# Side-chain swaps in a nanobody against a UrcA family protein

The target, a UrcA family protein from Rhizorhapis (possibly a single domain of it): MRARNGFAKTMLAAAGLILTSAPALASDRSVEVRYEDLDLSSDSGASTLQQRVKRAVQKVCGRADIRNITEMQDMQRCRNEASARSSRDVALAMESARNGERLASLTVEK

The starting binder, a 123-residue nanobody: QVQLVESGGGLAKPGGSLRLSCVATGTIISTSITGWYRQAPGKDRELVAEIFFDGTTNYADSVKGRFTISRDDAKNAVYLQMSDLKSEDTAVYYCNILRASGRGFRLESDDYWGQGTRVTVSS

Folding the sequences together gives this model.
């Protein structure tokens, strides 16, 4: 009987412990997008946040089999809705930063 | 407690005009994202128009050039001027406010919705 989880903790100590241990793990329904490292008043900081949110939308909405029209339509609806809400949250985050608030993250939800 | 009161809906003929109003109490709309959504029978609610705290606006493609959103900060109100109405504009129209509400280090935002005002465009 073959075990499927037989790799040693050696990978964890060498590379995976720090880099794969996200402070906020993604769930099926939400992803936390951190931005405390960004200057949201700059064009580059704002652009980087928008890119992180785009990736988070793809993560929460998942992937669809291109051969399954219903899955593709559901995925596209999810991406449209999550993108729309997240764009508004990004606008709120940028306004908070302009007003001197030091917020660190926002949540993308399915 | 936030309350949104829509008014101005009703019956219109194709090509006609209506002006929707939404007055907010319990919050200040100038620091929020405010907008109008609509839901036609058998359809999902969809964005019609929104206005951001800096006055920037966004419109659904289906209403561009026909509808205009505006905000009156002194009256704490948002408006939707609807012109060149078409039968596909028939829906219940809802006022929406999205505002930051969180404390601490995470941005949190809350939606607030009115009860809706019906617009009927009959041919």
């Amino acid at each position: 009987m073959r075990a499927r989880n037989g790799f040693a903790k050696t990978m964890l100590a060498a590379a995976g412990l720090i880099l794969t241990s996200a402070p906020a793990l993604a769930s099926d329904r939400s992803v936390e997008v951190r931005y405390e490292d960004l200057d949201l008043s700059s064009d580059s900081g704002a652009s980087t946040l928008q890119q992180r949110v785009k990736r988070a939308v793809q993560k929460v909405c998942g992937r669809a089999d291109i051969r399954n029209i219903t899955e593709m339509q559901d995925m596209q609806r999810c991406r449209n809705e999550a993108s729309a809400r997240s764009s508004r949250d990004v606008a709120l985050a940028m306004e908070s930063a302009r007003n001197g608030e030091r917020l660190a993250s926002l949540t993308v939800e399915k | 407690q936030v309350q949104l009161v829509e008014s101005g809906g009703g019956l219109a003929k194709p090509g006609g005009s209506l002006r929707l109003s939404c007055v907010a109490t319990g919050t200040i709309i100038s620091t929020s994202i405010t907008g109008w959504y609509r839901q036609a029978p058998g359809k999902d609610r969809e964005l019609v128009a929104e206005i951001f705290f800096d006055g920037t606006t966004n419109y659904a493609d289906s209403v561009k050039g026909r509808f205009t959103i505006s905000r009156d900060d002194a009256k704490n109100a948002v408006y939707l001027q609807m012109s060149d109405l078409k039968s596909e504009d028939t829906a219940v129209y809802y006022c929406n406010i999205l505002r930051a509400s969180g404390r601490g280090f995470r941005l949190e935002s809350d939606d607030y919705w009115g009860q809706g005002t019906r617009v009927t465009v009959s041919s």

The site combines a target helix, running through Arg88, Leu92 and Glu95, with the loop and strand around target Ser105. The binder's Ile33, Phe52, Phe53 and Leu98 rest on the helix, and its Glu50 forms a salt bridge with target Arg88. In its third binding loop, CDR3, Phe105 and Leu107 make backbone hydrogen bonds to the loop and strand.

No binder here has been made or tested; all structures and binding effects are predictions. Residues are numbered sequentially along each chain, without an antibody numbering scheme. Each round alters the incumbent, the best design so far, and every swap is in the binder.

## Round 1. Ile33Leu and Arg99Leu

Should the binder carry Ile33Leu and Arg99Leu, its predicted affinity will fall steeply. In the incumbent, Ile33 in CDR1 lies against target Arg88 and Leu92, while Arg99 in CDR3 only grazes that leucine. The variant has no reliable placement on the target. One swap moves a side-chain branch and the other removes a charge, but their effects cannot be separated. Both are discarded.

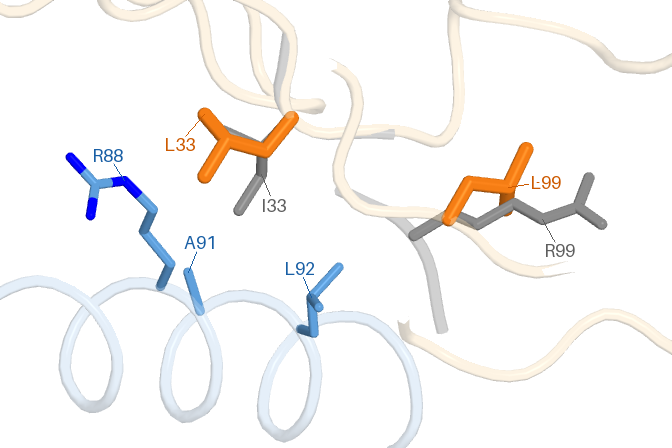
Ile33Leu and Arg99Leu laid onto the earlier pose near target Arg88, Ala91 and Leu92, with old side chains gray, new ones orange and target residues blue. Each close-up shows one of several predicted models, with close polar atoms joined by dashes; the description keeps to bonds found in a majority of the models.

## Round 2. Arg106Asn

The predicted outcome of Arg106Asn is a severely destabilized complex. The binder's Arg106, in CDR3, merely brushes target Glu32, Ser105 and Thr107, yet with asparagine there the binder finds no convincing pose. Such light contacts do not explain so large a loss. Arginine stays.

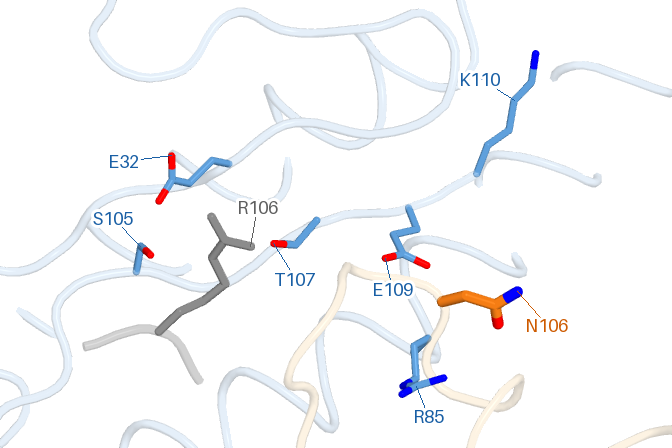
Arg106Asn laid onto the earlier pose near target Glu32, Ser105 and Thr107.

## Round 3. Phe105Arg

Phe105Arg is expected to improve binding. The phenylalanine engages target Ala104 and Ser105 through backbone hydrogen bonds. Arginine keeps the bond to Ala104 and packs against that residue, then adds a salt bridge to target Glu36 and a hydrogen bond to the backbone of target Arg102.

A long side chain with a charged, hydrogen-donating tip can use polar partners that an aromatic ring cannot. These gains apparently outweigh the lost bond to target Ser105 and any repulsion from target Arg102. The variant becomes the incumbent.

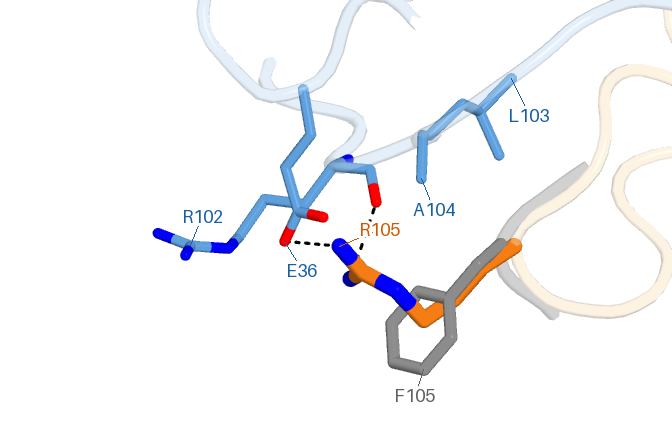
Phe105Arg with target Glu36, Arg102, Leu103 and Ala104.

## Round 4. Arg105Phe and Leu107Arg

The variant with Arg105Phe and Leu107Arg performs far worse than the incumbent in prediction. It gives up the bridge to target Glu36 and places a charge where the binder's Leu107 nestles among target Asp89, Leu92, Ala93, Leu103 and Leu106. No dependable pose remains.

This variant is simply the starting design plus Leu107Arg. Since the starting design does dock, the arginine is the likely cause, being ill suited to mostly nonpolar surroundings. Neither swap is kept.

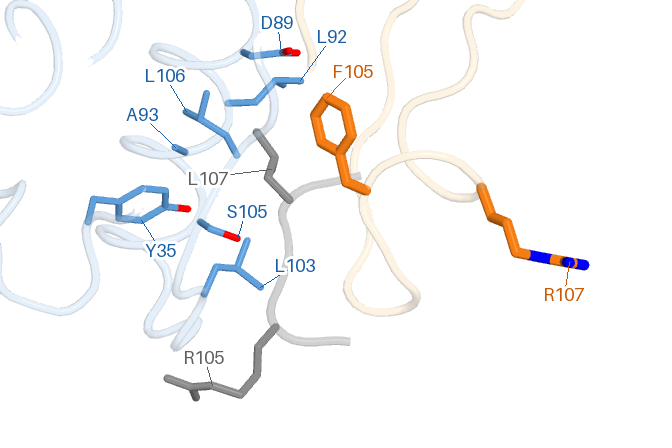
Arg105Phe and Leu107Arg laid onto the earlier pose near target Asp89, Leu92, Ala93, Leu103 and Leu106.

## Round 5. Ser32Ala and Phe53Pro

With Ser32Ala and Phe53Pro, the computed affinity exceeds that of the incumbent. Position 32, in CDR1, makes no lasting target contact as either residue. In CDR2, Phe53 spans target Ala91, Leu92 and Glu95, whereas proline touches only Glu95, which the binder's Thr31 now also reaches.

A smaller, stiffer residue may let the loops settle more comfortably on the helix, although neither swap can be credited alone. Both pass into the new incumbent.

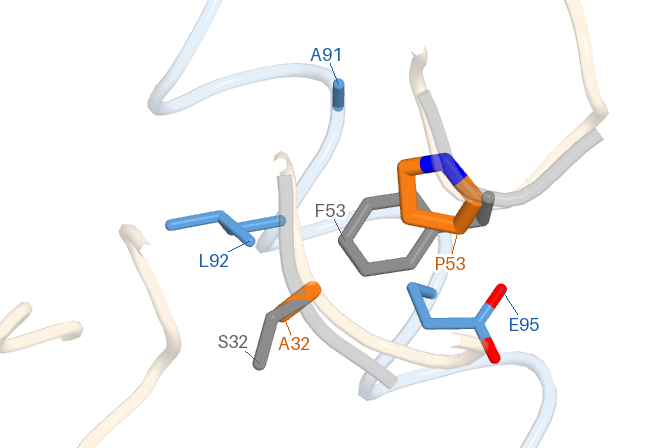
Ser32Ala and Phe53Pro with target Ala91, Leu92 and Glu95.

## Round 6. Ile33Met

Modelling indicates that Ile33Met weakens the interface. Methionine keeps the contact with target Leu92 but leaves Arg88 for Ala91 and Glu95. Target Arg88 loses the binder's Glu50 and Phe52 and pairs with its Asp111 instead, while the binder's Thr31 parts from target Glu95. Compact, branched isoleucine seems to support this arrangement better than a longer, flexible chain, and it is retained.

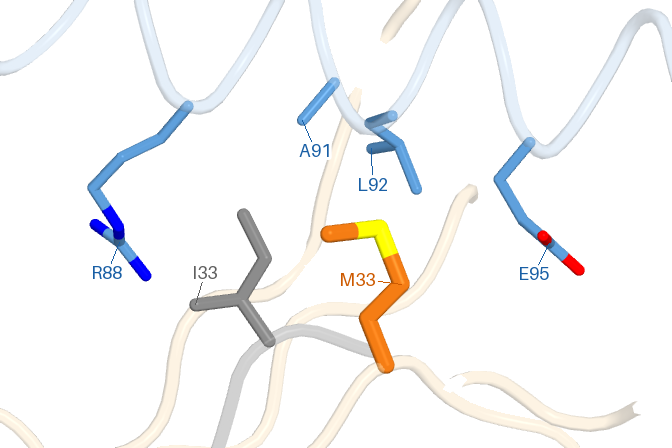
Ile33Met with target Arg88, Ala91, Leu92 and Glu95.

## Round 7. Ser109Tyr

Should the binder carry Ser109Tyr, its modelled affinity will drop sharply. Ser109, in CDR3, only skims target Asp89 and Leu92. Tyrosine presses against that leucine, but the whole binder shifts. Its Leu107 loses target Leu92, and its Arg105 loses the hydrogen bond to target Arg102. The ring probably needs more room than the original pose allows, so serine stays.

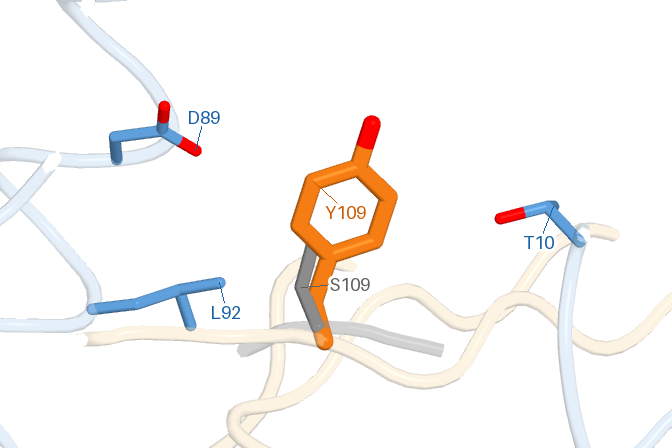
Ser109Tyr with target Thr10, Asp89 and Leu92, the old binder laid onto the new pose.

## Round 8. Glu50Gln

The computed outcome of Glu50Gln is a less stable complex. Glutamine is close to glutamate in size but uncharged, so the salt bridge to target Arg88 gives way to a faint touch on target Ala91. The arginine again turns to the binder's Asp111 and leaves its Ile33 and Phe52. The binder's Ile33 picks up target Ala91, and its Thr31 loses target Glu95.

The charge at position 50 thus appears to hold target Arg88 where other side chains can pack on it. Glutamate is kept.

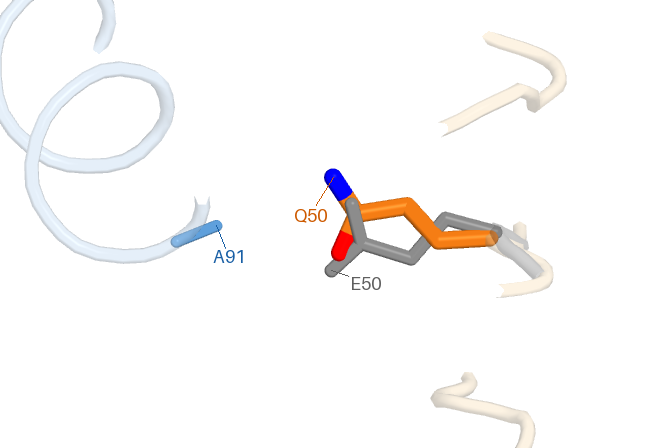
Glu50Gln with target Ala91, the old binder laid onto the new pose.

## Round 9. Leu98Trp

Leu98Trp is predicted to weaken binding. Like leucine, tryptophan at this CDR3 position covers target Arg88 and Leu92, and it also reaches Arg85 and hydrogen-bonds to Asp89. The binder's Tyr37 and Ser109 gain hydrogen bonds to target Arg88 and Asp89, respectively.

However, the binder's Thr31 comes away from target Glu95, and its Phe52 from target Arg88. The bulky ring may disturb the fit along the helix by more than its new contacts repay. Leucine remains.

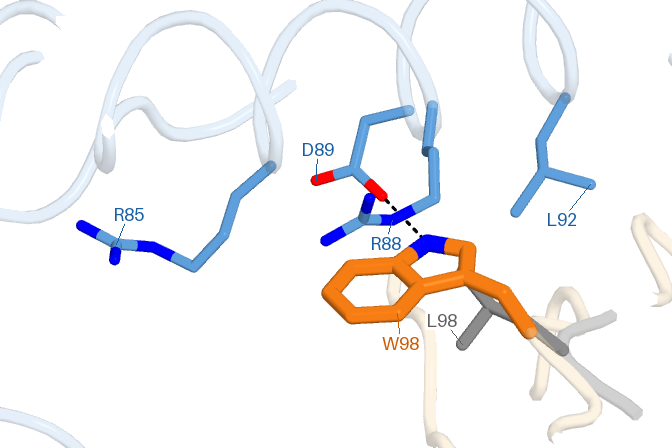
Leu98Trp with target Arg85, Arg88, Asp89 and Leu92.

## Round 10. Ala100Val and Ser109Asp

Against the target, the variant with Ala100Val and Ser109Asp is predicted to fare far worse than the incumbent. Both original CDR3 residues are small and touch lightly: Ala100 on target Leu92 and Ser96, and Ser109 on target Asp89 and Leu92. The variant cannot be placed with confidence. Valine may crowd the helix, or aspartate may repel target Asp89, but the round cannot distinguish these causes. Both swaps are dropped.

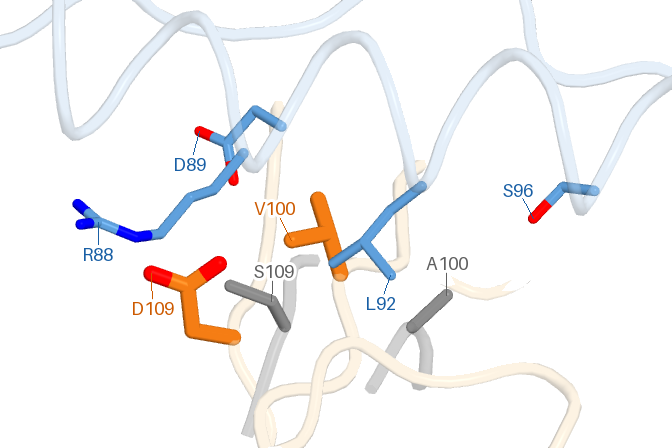
Ala100Val and Ser109Asp laid onto the earlier pose near target Asp89, Leu92 and Ser96.

## Round 11. Thr31Arg

The expected affinity conferred by Thr31Arg roughly equals that of the incumbent. Arginine rests on target Glu95, as threonine does, and extends to target Asn99. It forms no salt bridge with the glutamate, which may be why the added charge brings no clear benefit. The incumbent keeps threonine.

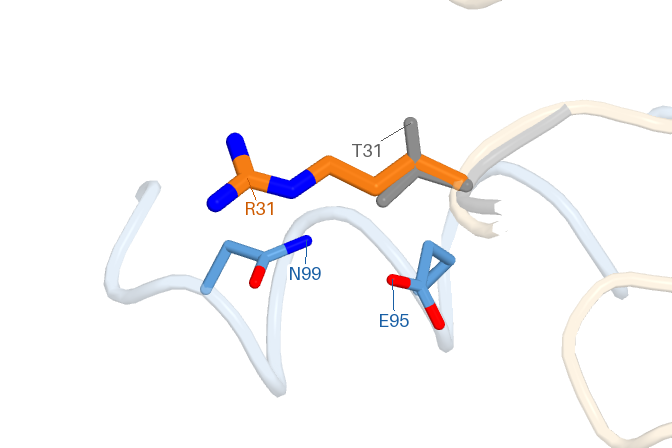
Thr31Arg with target Glu95 and Asn99.

## Round 12. Leu107Asn

In the model, Leu107Asn greatly weakens the interface. The binder's Leu107 fits between target Asp89, Leu92, Leu103 and Leu106 while its backbone bonds to target Ser105. Asparagine is similar in size but polar, and the variant has no credible pose. An amide is presumably a poor exchange for hydrocarbon among these leucines. The swap is rejected.

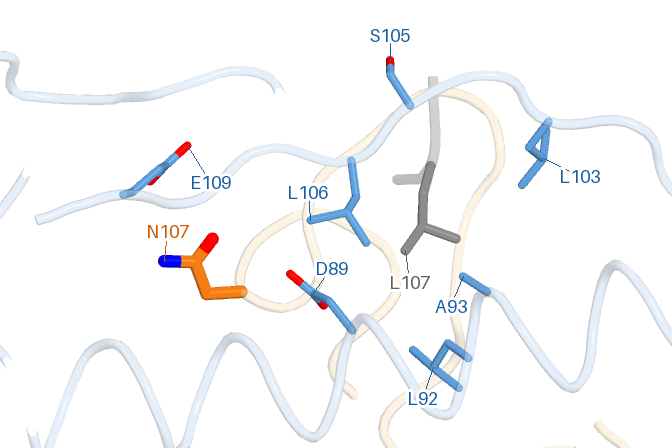
Leu107Asn laid onto the earlier pose near target Asp89, Leu92, Leu103, Ser105 and Leu106.

## Round 13. Arg106Thr

Should the binder carry Arg106Thr, its predicted affinity will hold about steady. The incumbent's Arg106 hydrogen-bonds to target Thr107, and threonine bonds to Ser105 on the same target strand. Neither length nor positive charge seems essential here. The failure of asparagine in round 2, on an earlier design, remains unexplained. With no clear gain, arginine stays.

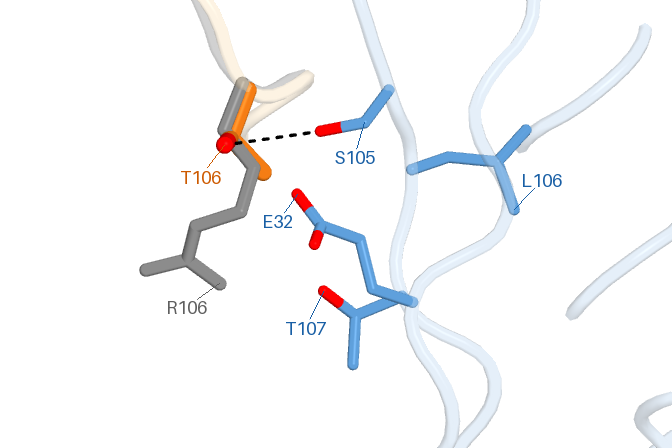
Arg106Thr with target Glu32, Ser105, Leu106 and Thr107.

## Round 14. Leu107Gly

The modelled outcome of Leu107Gly is a badly destabilized complex. Glycine could in principle still bond to the backbone of target Ser105, but it has no side chain to set among the target's leucines, and it makes the loop more flexible. Again no trustworthy pose emerges. Together with arginine and asparagine, this suggests that the position needs nonpolar bulk. Leucine is retained.

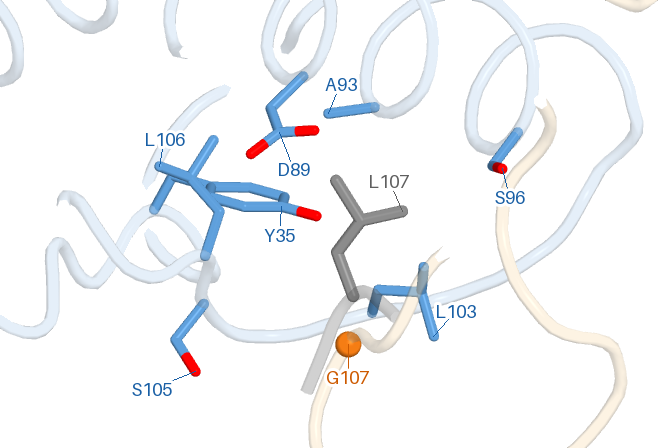
Leu107Gly laid onto the earlier pose near target Asp89, Ala93, Leu103, Ser105 and Leu106.

## Round 15. Arg106Lys

Arg106Lys has little effect on predicted binding. Lysine preserves the charge but trades the hydrogen bond to target Thr107 for glancing contacts with target Glu32, Leu103, Ser105 and Thr107. That particular bond therefore seems to contribute little. The incumbent is unchanged.

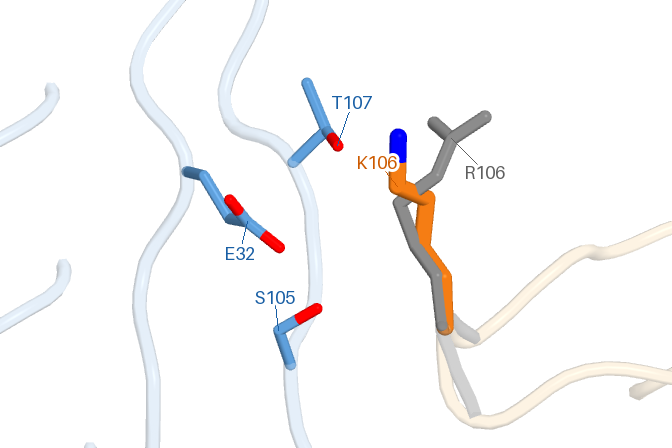
Arg106Lys with target Glu32, Ser105 and Thr107.

## Round 16. Gly102Lys

Against the target, the Gly102Lys variant is computed to perform better than the incumbent. The glycine, in CDR3, has no persistent contact. Lysine forms a salt bridge with target Glu101 and packs on target Leu103. Both parts of the side chain appear useful, with the charged tip meeting an acid and the hydrocarbon stem covering a nonpolar neighbor. The variant becomes the incumbent.

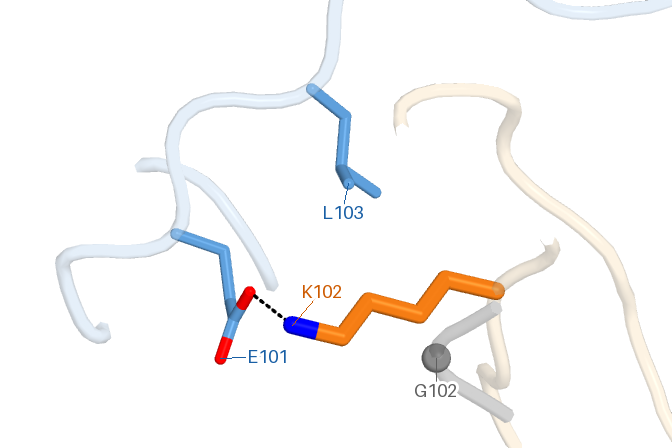
Gly102Lys with target Glu101 and Leu103.

## Round 17. Ile33Gln

The predicted affinity conferred by Ile33Gln trails far behind that of the incumbent. Where isoleucine sits firmly on target Arg88 and Leu92, glutamine scarcely reaches the leucine. Target Arg88 abandons the binder's Glu50 for its Asn96 and Asp111. The binder's Phe52 and Pro53 also lose target Ala91 and Glu95, respectively.

Glutamine seems to share methionine's poor shape for this spot while adding unwelcome polarity. Isoleucine stays.

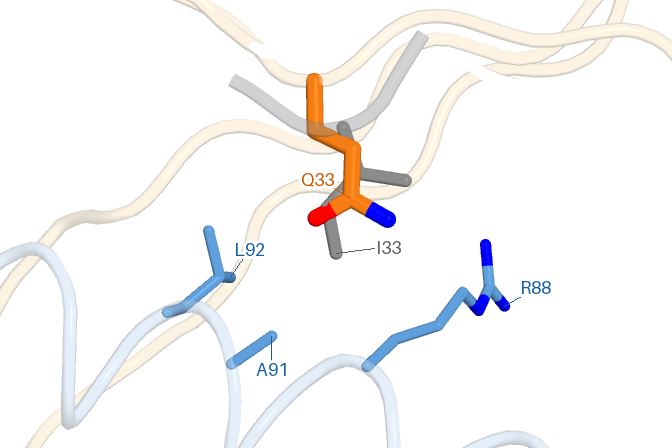
Ile33Gln with target Arg88, Ala91 and Leu92.

## The resulting design

The best design overall is the incumbent from round 16: QVQLVESGGGLAKPGGSLRLSCVATGTIISTAITGWYRQAPGKDRELVAEIFPDGTTNYADSVKGRFTISRDDAKNAVYLQMSDLKSEDTAVYYCNILRASKRGRRLESDDYWGQGTRVTVSS

It carries Ser32Ala, Phe53Pro, Gly102Lys and Phe105Arg. It is predicted to bind far better than the starting nanobody, with a confidently modelled interface.

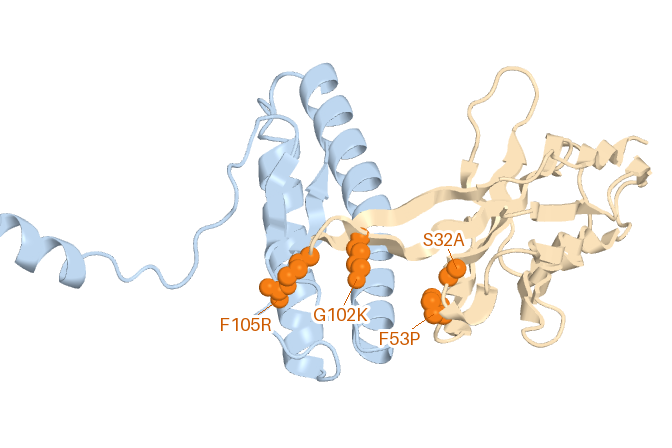
The whole final complex, with the target pale blue, the binder pale orange and the side chains that differ from the start as orange spheres.

## What this target wants from a binder

The predictions favor a close-fitting nonpolar center. The binder's Leu107 lies among target Leu92, Leu103 and Leu106 and bonds to the backbone of target Ser105. Its Ile33 and Leu98 cover target Arg88 and Leu92. Further along the helix, the binder's Phe52 meets target Ala91, and its Thr31 and Pro53 meet target Glu95, though proline's benefit is seen only together with Ala32.

Around this center, they favor complementary charges: glutamate at binder position 50 for target Arg88, lysine at 102 for target Glu101, and arginine at 105 for target Glu36. Binder position 31 tolerates arginine, and 106 tolerates threonine or lysine, without clear gain.

They disfavor polar residues or glycine at binder position 107, longer flexible chains at 33, loss of the charge at 50, large rings at 98 or 109, and asparagine at 106. Small residues remain the safer choice at 100 and 109. The swaps to avoid most carefully are those that add contacts while loosening the existing hold on target Arg88 and Leu92.